# Shaping a minibinder against an Actinomycetes protein phosphatase

The target is a protein phosphatase from Actinomycetes, possibly a single domain of it.

Target sequence: MTGPGSTRIEEGGDVDRMTIGAFAVASGLTPKALRLYDELGLVTPAAVDPSSGYRCYDADQVGRARLVAELRRLGMPLARIGVLVDLPDDEAAADLAAWWRQVEHDTTARRHLVADLLARWRRETIMTTGAVRCVGASGLERGGREEQQDGAAWVGDRAVVADGFHGGGATASRIAVEAVIAADGSRVVDALAAAAARIGPTGDGGTTVTALWCDGSRVGVAHVGDSRAYLLRDGVLTRLTVDHTHVQSLIDEGRLTPEEAIDHPDRPRLTRALGTDEPDLHRRTARVGDRYLLCTDGVWALLDDAVLARTLTADAEPAPVVGKLLEQVREAGAPDNAACAVVDLVAPGNDERAVHHRRR

Starting binder sequence: MLDEREVEILRRLIDRFAERYRDVRTEEEKAEFRDAYRRFYRAVEEAMGREGFSEDVQRWALRRMARMYLRRMA

All structures and outcomes here are computed predictions, and no binding has been measured.

## 1. p.Leu2Arg, p.Arg63Glu and p.Leu70Glu

The binder mutant combining p.Leu2Arg, p.Arg63Glu and p.Leu70Glu comes out far behind the starting design in the prediction. Originally, the binder's loop residue Leu2 rests against target Pro265. In binder helix 3, Arg63 forms salt bridges with target Asp297 and Asp336, and Leu70 covers target Leu302, Leu303, Gln328 and Ala332.

The mutant cannot be placed reliably on the target. Putting carboxylates beside aspartates and on a largely nonpolar patch is plausibly costly, but the effects cannot be separated. The starting sequence remains the working design.

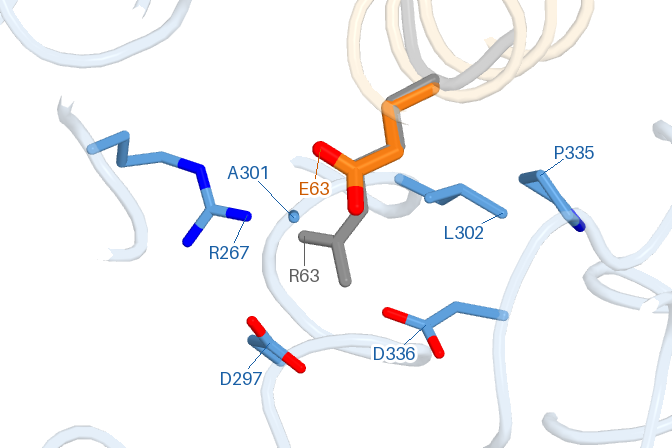
The p.Arg63Glu replacement is overlaid on the earlier pose, with the old side chain gray, the new one orange and target residues, including Arg267, Asp297 and Asp336, blue. Each close-up shows one of several predicted models, with close polar atoms joined by dashes; the text goes by what most predictions agree on, which may be fewer bonds.

## 2. p.Leu62Val, p.Arg63Met and p.Ala66Phe

Together, p.Leu62Val, p.Arg63Met and p.Ala66Phe in helix 3 are expected to reduce affinity sharply. In the working design, Leu62 touches target Pro335, while Ala66 sits against target Leu302 and Ala332. No dependable binding mode emerges for the mutant. A phenyl ring may not fit where a methyl group sat, although any of these replacements could contribute. The set is dropped.

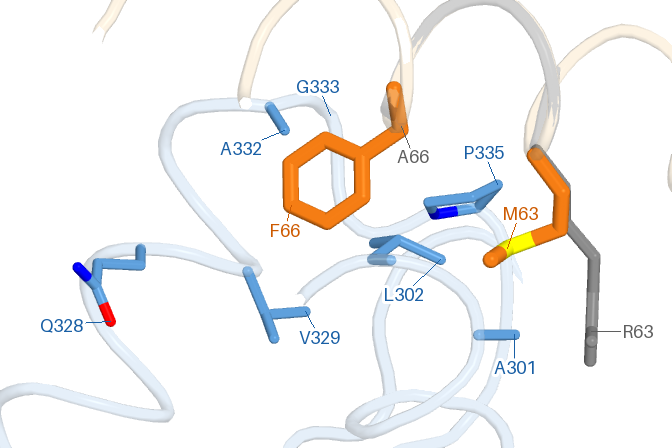
Overlaid on the earlier pose, p.Arg63Met and p.Ala66Phe appear with target Ala301, Leu302, Ala332 and Pro335.

## 3. p.Ala66Asn

On its own, p.Ala66Asn falls far behind in the prediction. Alanine's contacts with target Leu302 and Ala332 give way to an uncertain complex. Asparagine is larger and polar, so it probably crowds a spot that offers its amide little hydrogen bonding. Alanine stays.

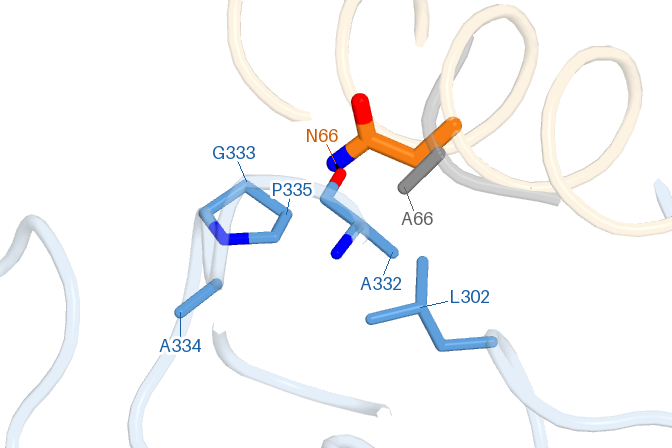
The p.Ala66Asn site is shown with target Leu302, Ala332 and Pro335.

## 4. p.Arg63Met

Taken alone, p.Arg63Met is expected to enhance affinity greatly. Arginine pairs with target Asp297 and Asp336, but also lies near the positive charge of target Arg267. Methionine gives up those salt bridges and settles against target Ala301, Leu302 and Pro335. Elsewhere, binder Arg59 gains a salt bridge with target Asp336 and binder Arg67 with target Asp263, while binder Leu70 loses touch with target Gln328.

A flexible, nonpolar side chain seems to suit this site by covering hydrophobic surface without charge repulsion. A salt bridge, then, need not be the best use of a position. The result also points to the other replacements as the trouble in mutant 2. Met63 joins the working design.

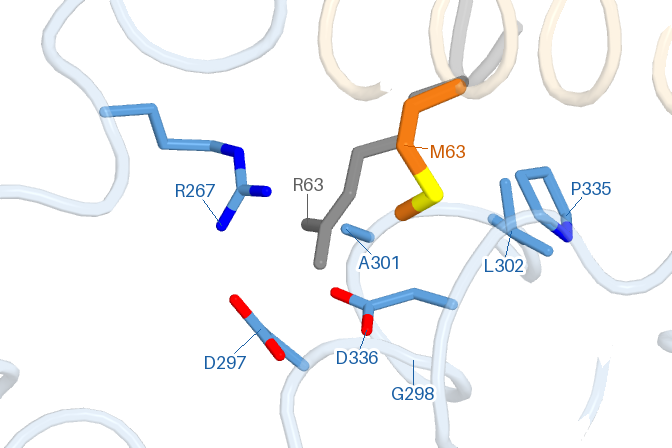
Target Arg267, Asp297, Ala301, Leu302, Pro335 and Asp336 surround p.Arg63Met.

## 5. p.Ala66Val

With p.Ala66Val, the mutant lands far behind the new working design in the prediction. Binder Ala66 now nestles among target Leu302, Ala332 and Pro335, whereas the valine version has no trustworthy fit. Since nonpolar valine fares badly just as polar asparagine does, size is the likely problem. The replacement is discarded.

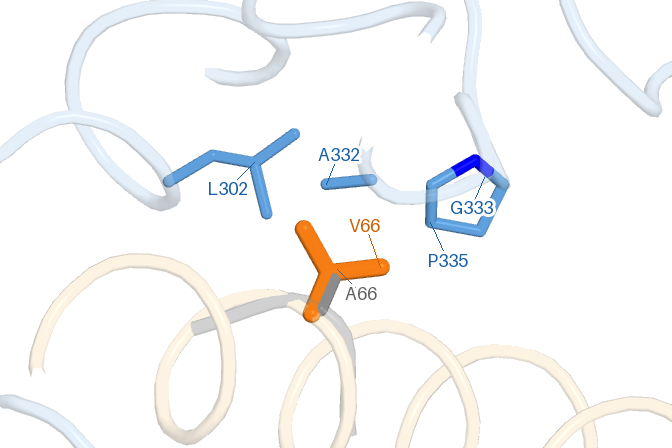
A close view shows p.Ala66Val beside target Leu302, Ala332 and Pro335.

## 6. p.Leu70Arg

The replacement p.Leu70Arg is expected to reduce affinity. Leucine lies against target Leu302 and Ala332. Arginine touches target Leu303, Gln328 and Ala332, hydrogen bonds to that glutamine and forms a salt bridge with target Glu331. These polar gains may not repay the loss of contact with target Leu302 or the cost of partly burying a charge. The working design keeps leucine.

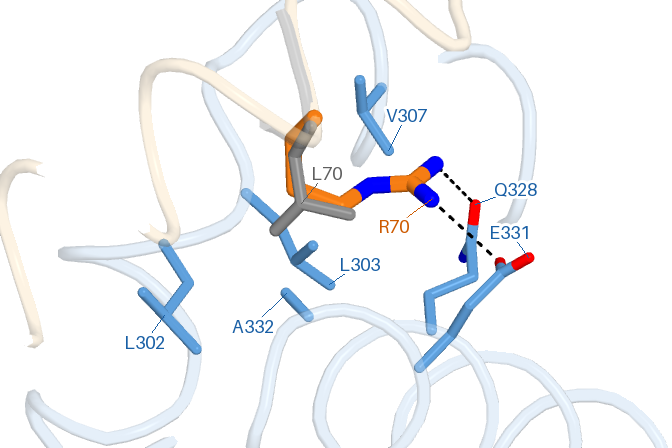
The p.Leu70Arg replacement is drawn with target Leu302, Leu303, Gln328 and Glu331.

## 7. p.Leu70Phe

At the same position, p.Leu70Phe comes out far behind in the prediction. No reliable arrangement replaces leucine's packing against target Leu302 and Ala332. Hydrophobicity alone appears insufficient, and the rigid ring is probably too bulky here. The working design is unchanged.

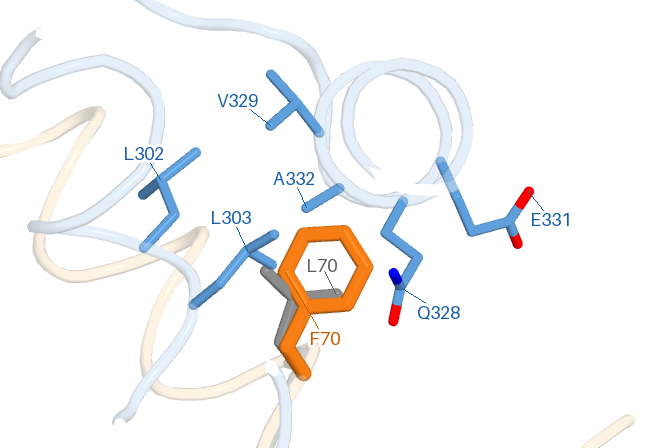
Superimposed on the earlier pose, p.Leu70Phe appears among target Leu302, Leu303, Gln328 and Ala332.

## 8. p.Leu2Ile, p.Arg34His and p.Trp60Met

Reduced affinity is expected from combining p.Leu2Ile, p.Arg34His and p.Trp60Met. Binder position 2 loses steady contact with target Pro265. In helix 2, Arg34's salt bridge with target Glu331 becomes a glancing touch from the shorter, mostly neutral histidine. In helix 3, Met60 leans on target Pro265 but cannot supply tryptophan's hydrogen bond to the backbone of target Asp263.

A hydrogen bond from binder Tyr69 to target Glu331 also disappears. The polar losses could explain the setback, though no single replacement can be blamed, and none is kept.

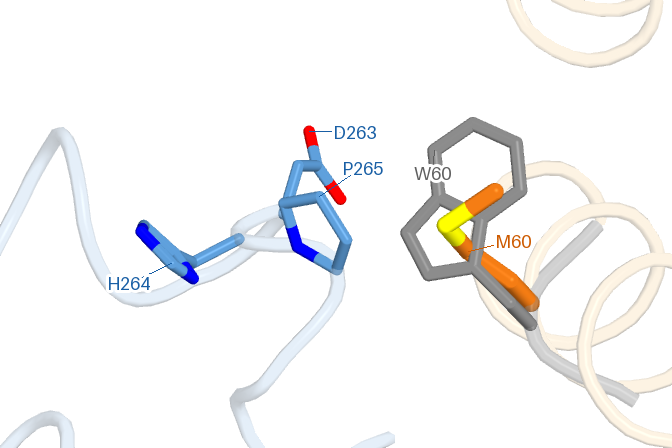
Target Asp263, His264 and Pro265 accompany p.Trp60Met.

## 9. p.Ala66Gly

The p.Ala66Gly mutant comes out ahead in the prediction. Where alanine presses against target Leu302, Ala332 and Pro335, glycine only grazes the first two. Binder Arg11 gains a salt bridge with target Asp263, and binder Leu70 regains target Gln328. In exchange, binder Arg34 and Tyr69 lose their polar links to target Glu331, and binder Arg59 loses its salt bridge with target Asp336.

Glycine usually destabilizes a helix, but removing the methyl group may let this one seat more comfortably, consistent with the results for larger residues. Gly66 is carried forward.

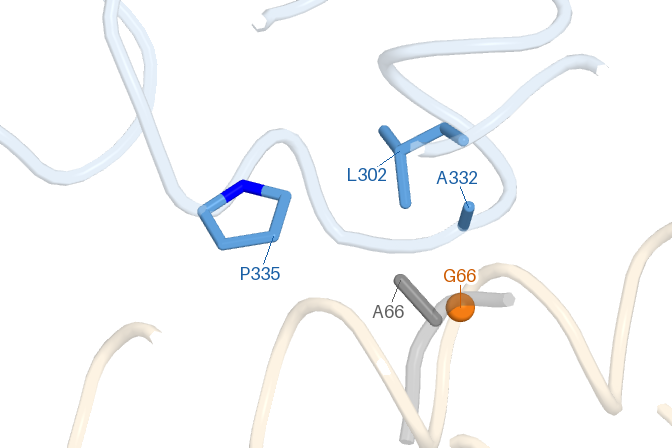
The p.Ala66Gly site faces target Leu302, Ala332 and Pro335.

## 10. p.Leu62Ile

For p.Leu62Ile, a large reduction in affinity is expected. Leucine meets Pro335 in a target loop, but with isoleucine the binder's placement becomes uncertain. These side chains are isomers, which suggests that shape matters: branching next to the backbone may spoil the fit or strain the helix. Leu62 is retained.

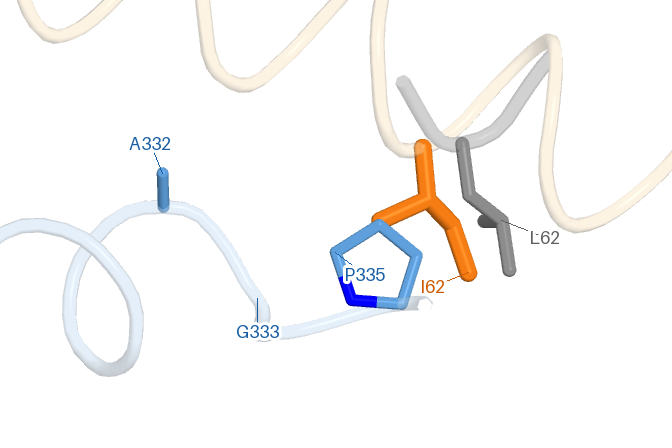
The p.Leu62Ile replacement is shown near target Ala332, Gly333 and Pro335.

## 11. p.Gly66Glu

Introducing p.Gly66Glu leaves the mutant far behind in the prediction. Glycine just brushes target Leu302 and Ala332, and the glutamate version yields no convincing complex. It presumably forces both bulk and charge into a tight, nonpolar space. The working design keeps glycine.

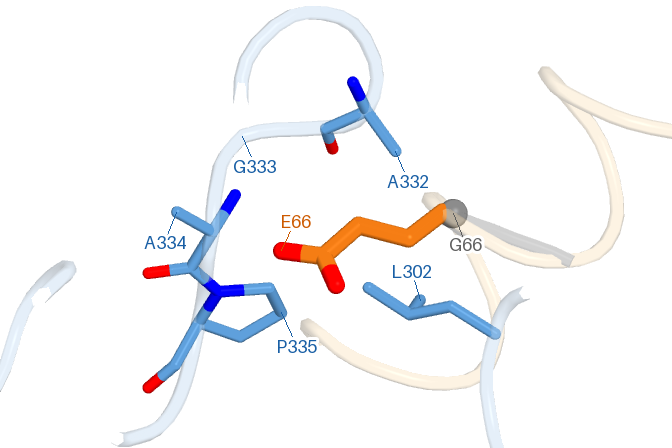
Laid over the earlier pose, p.Gly66Glu is seen with target Leu302, Ala332 and Pro335.

## 12. p.Leu70Val

The replacement p.Leu70Val is expected to enhance affinity. Leucine spans target Leu302, Leu303, Gln328 and Ala332, while valine keeps target Leu303 and picks up target Val307. The salt bridge between binder Arg71 and target Asp304 is lost.

Set beside arginine and phenylalanine, valine suggests that this patch prefers a compact hydrophobic group, even one with a smaller footprint. Val70 enters the working design.

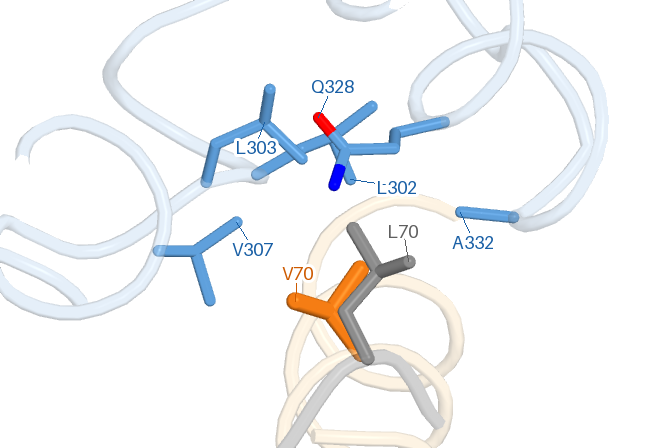
Target Leu302, Leu303, Val307, Gln328 and Ala332 frame p.Leu70Val.

## 13. p.Val7Ile, p.Leu13Ala and p.Met65Ala

Combining p.Val7Ile and p.Leu13Ala in helix 1 with p.Met65Ala in helix 3 puts the mutant ahead in the prediction. Val7 has no lasting contact with the target, but the longer isoleucine reaches target Pro265. Binder Trp60 now meets that proline too, while binder Arg59 loses a hydrogen bond to the backbone of target Pro335.

Better coverage of target Pro265 is a plausible cause. Binder positions 13 and 65 make no steady target contact before or after, so the contacts cannot reveal their share. All three replacements are adopted.

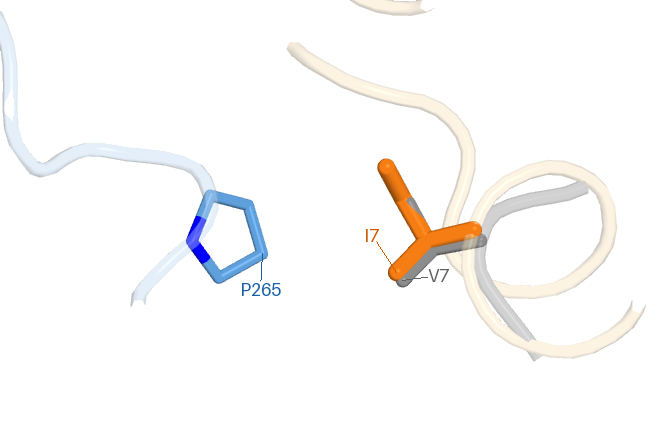
The p.Val7Ile replacement is drawn beside target Pro265.

## 14. p.Tyr41Trp, p.Arg67Met and p.Tyr69His

Jointly, p.Tyr41Trp, p.Arg67Met and p.Tyr69His are expected to reduce affinity severely. In binder helix 2, Tyr41 hydrogen bonds to the backbone of target Gly333. In helix 3, Arg67 pairs with target Asp263 and bonds to the backbone of target Ala301, while Tyr69 lies on target Glu331 and Ala332.

The mutant has no credible position on the target. Methionine cannot reproduce arginine's polar bonds, and both aromatic replacements alter shape and bonding geometry, so any of them might be responsible. The working design stands.

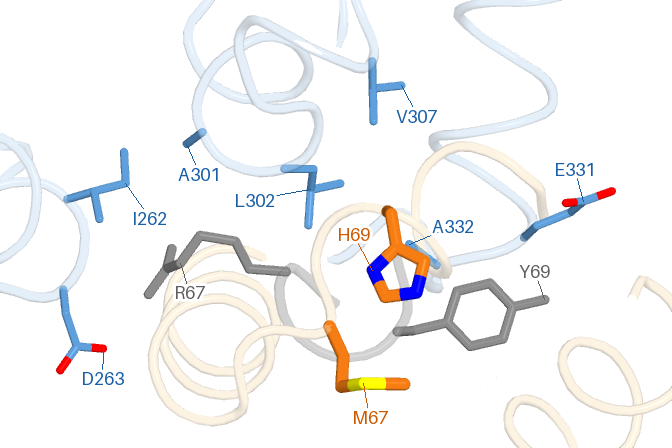
Mapped onto the earlier pose, p.Arg67Met and p.Tyr69His appear with target Asp263, Ala301, Glu331 and Ala332.

## The resulting design and what the target wants

The best design is mutant 13, which carries p.Val7Ile, p.Leu13Ala, p.Arg63Met, p.Met65Ala, p.Ala66Gly and p.Leu70Val. It comes out far ahead of the start in the prediction, with a confidently modelled interface.

Final binder sequence: MLDEREIEILRRAIDRFAERYRDVRTEEEKAEFRDAYRRFYRAVEEAMGREGFSEDVQRWALMRAGRMYVRRMA

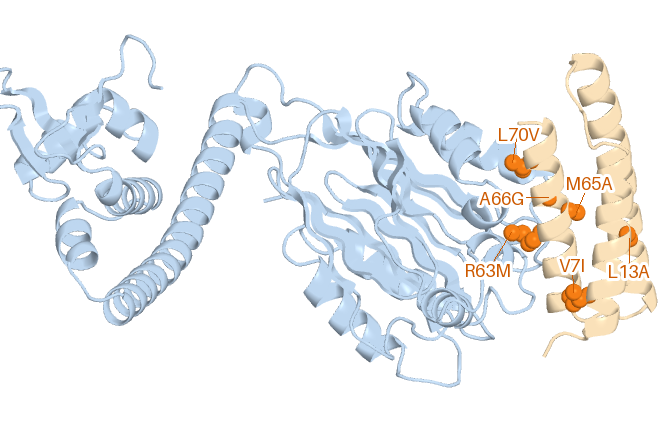
The whole final complex shows the target in pale blue and the binder in pale orange, with side chains that differ from the start as orange spheres.

The predictions favor a closely fitting, nonpolar face on binder helix 3. That means leucine at 62 against target Pro335, methionine at 63 against target Ala301, Leu302 and Pro335, glycine at 66 where room seems scarce, and compact valine at 70 against target Leu303 and Val307.

Around this core, the favored design covers target Pro265 with binder Leu2, Ile7 and Trp60, and meets target Asp263 with binder Arg11, Arg64 and Arg67. Binder Arg59 pairs with target Asp336, binder Tyr37 and Tyr41 bond to the target backbone at Ala332 and Gly333, and binder Tyr69 packs nearby. These outer positions are not tested individually, so their requirements are less certain.

The predictions argue against anything larger than alanine at binder position 66, isoleucine at 62, a charge at 63, and a long charged or bulky aromatic side chain at 70. In this core, they favor a snug nonpolar fit over added salt bridges.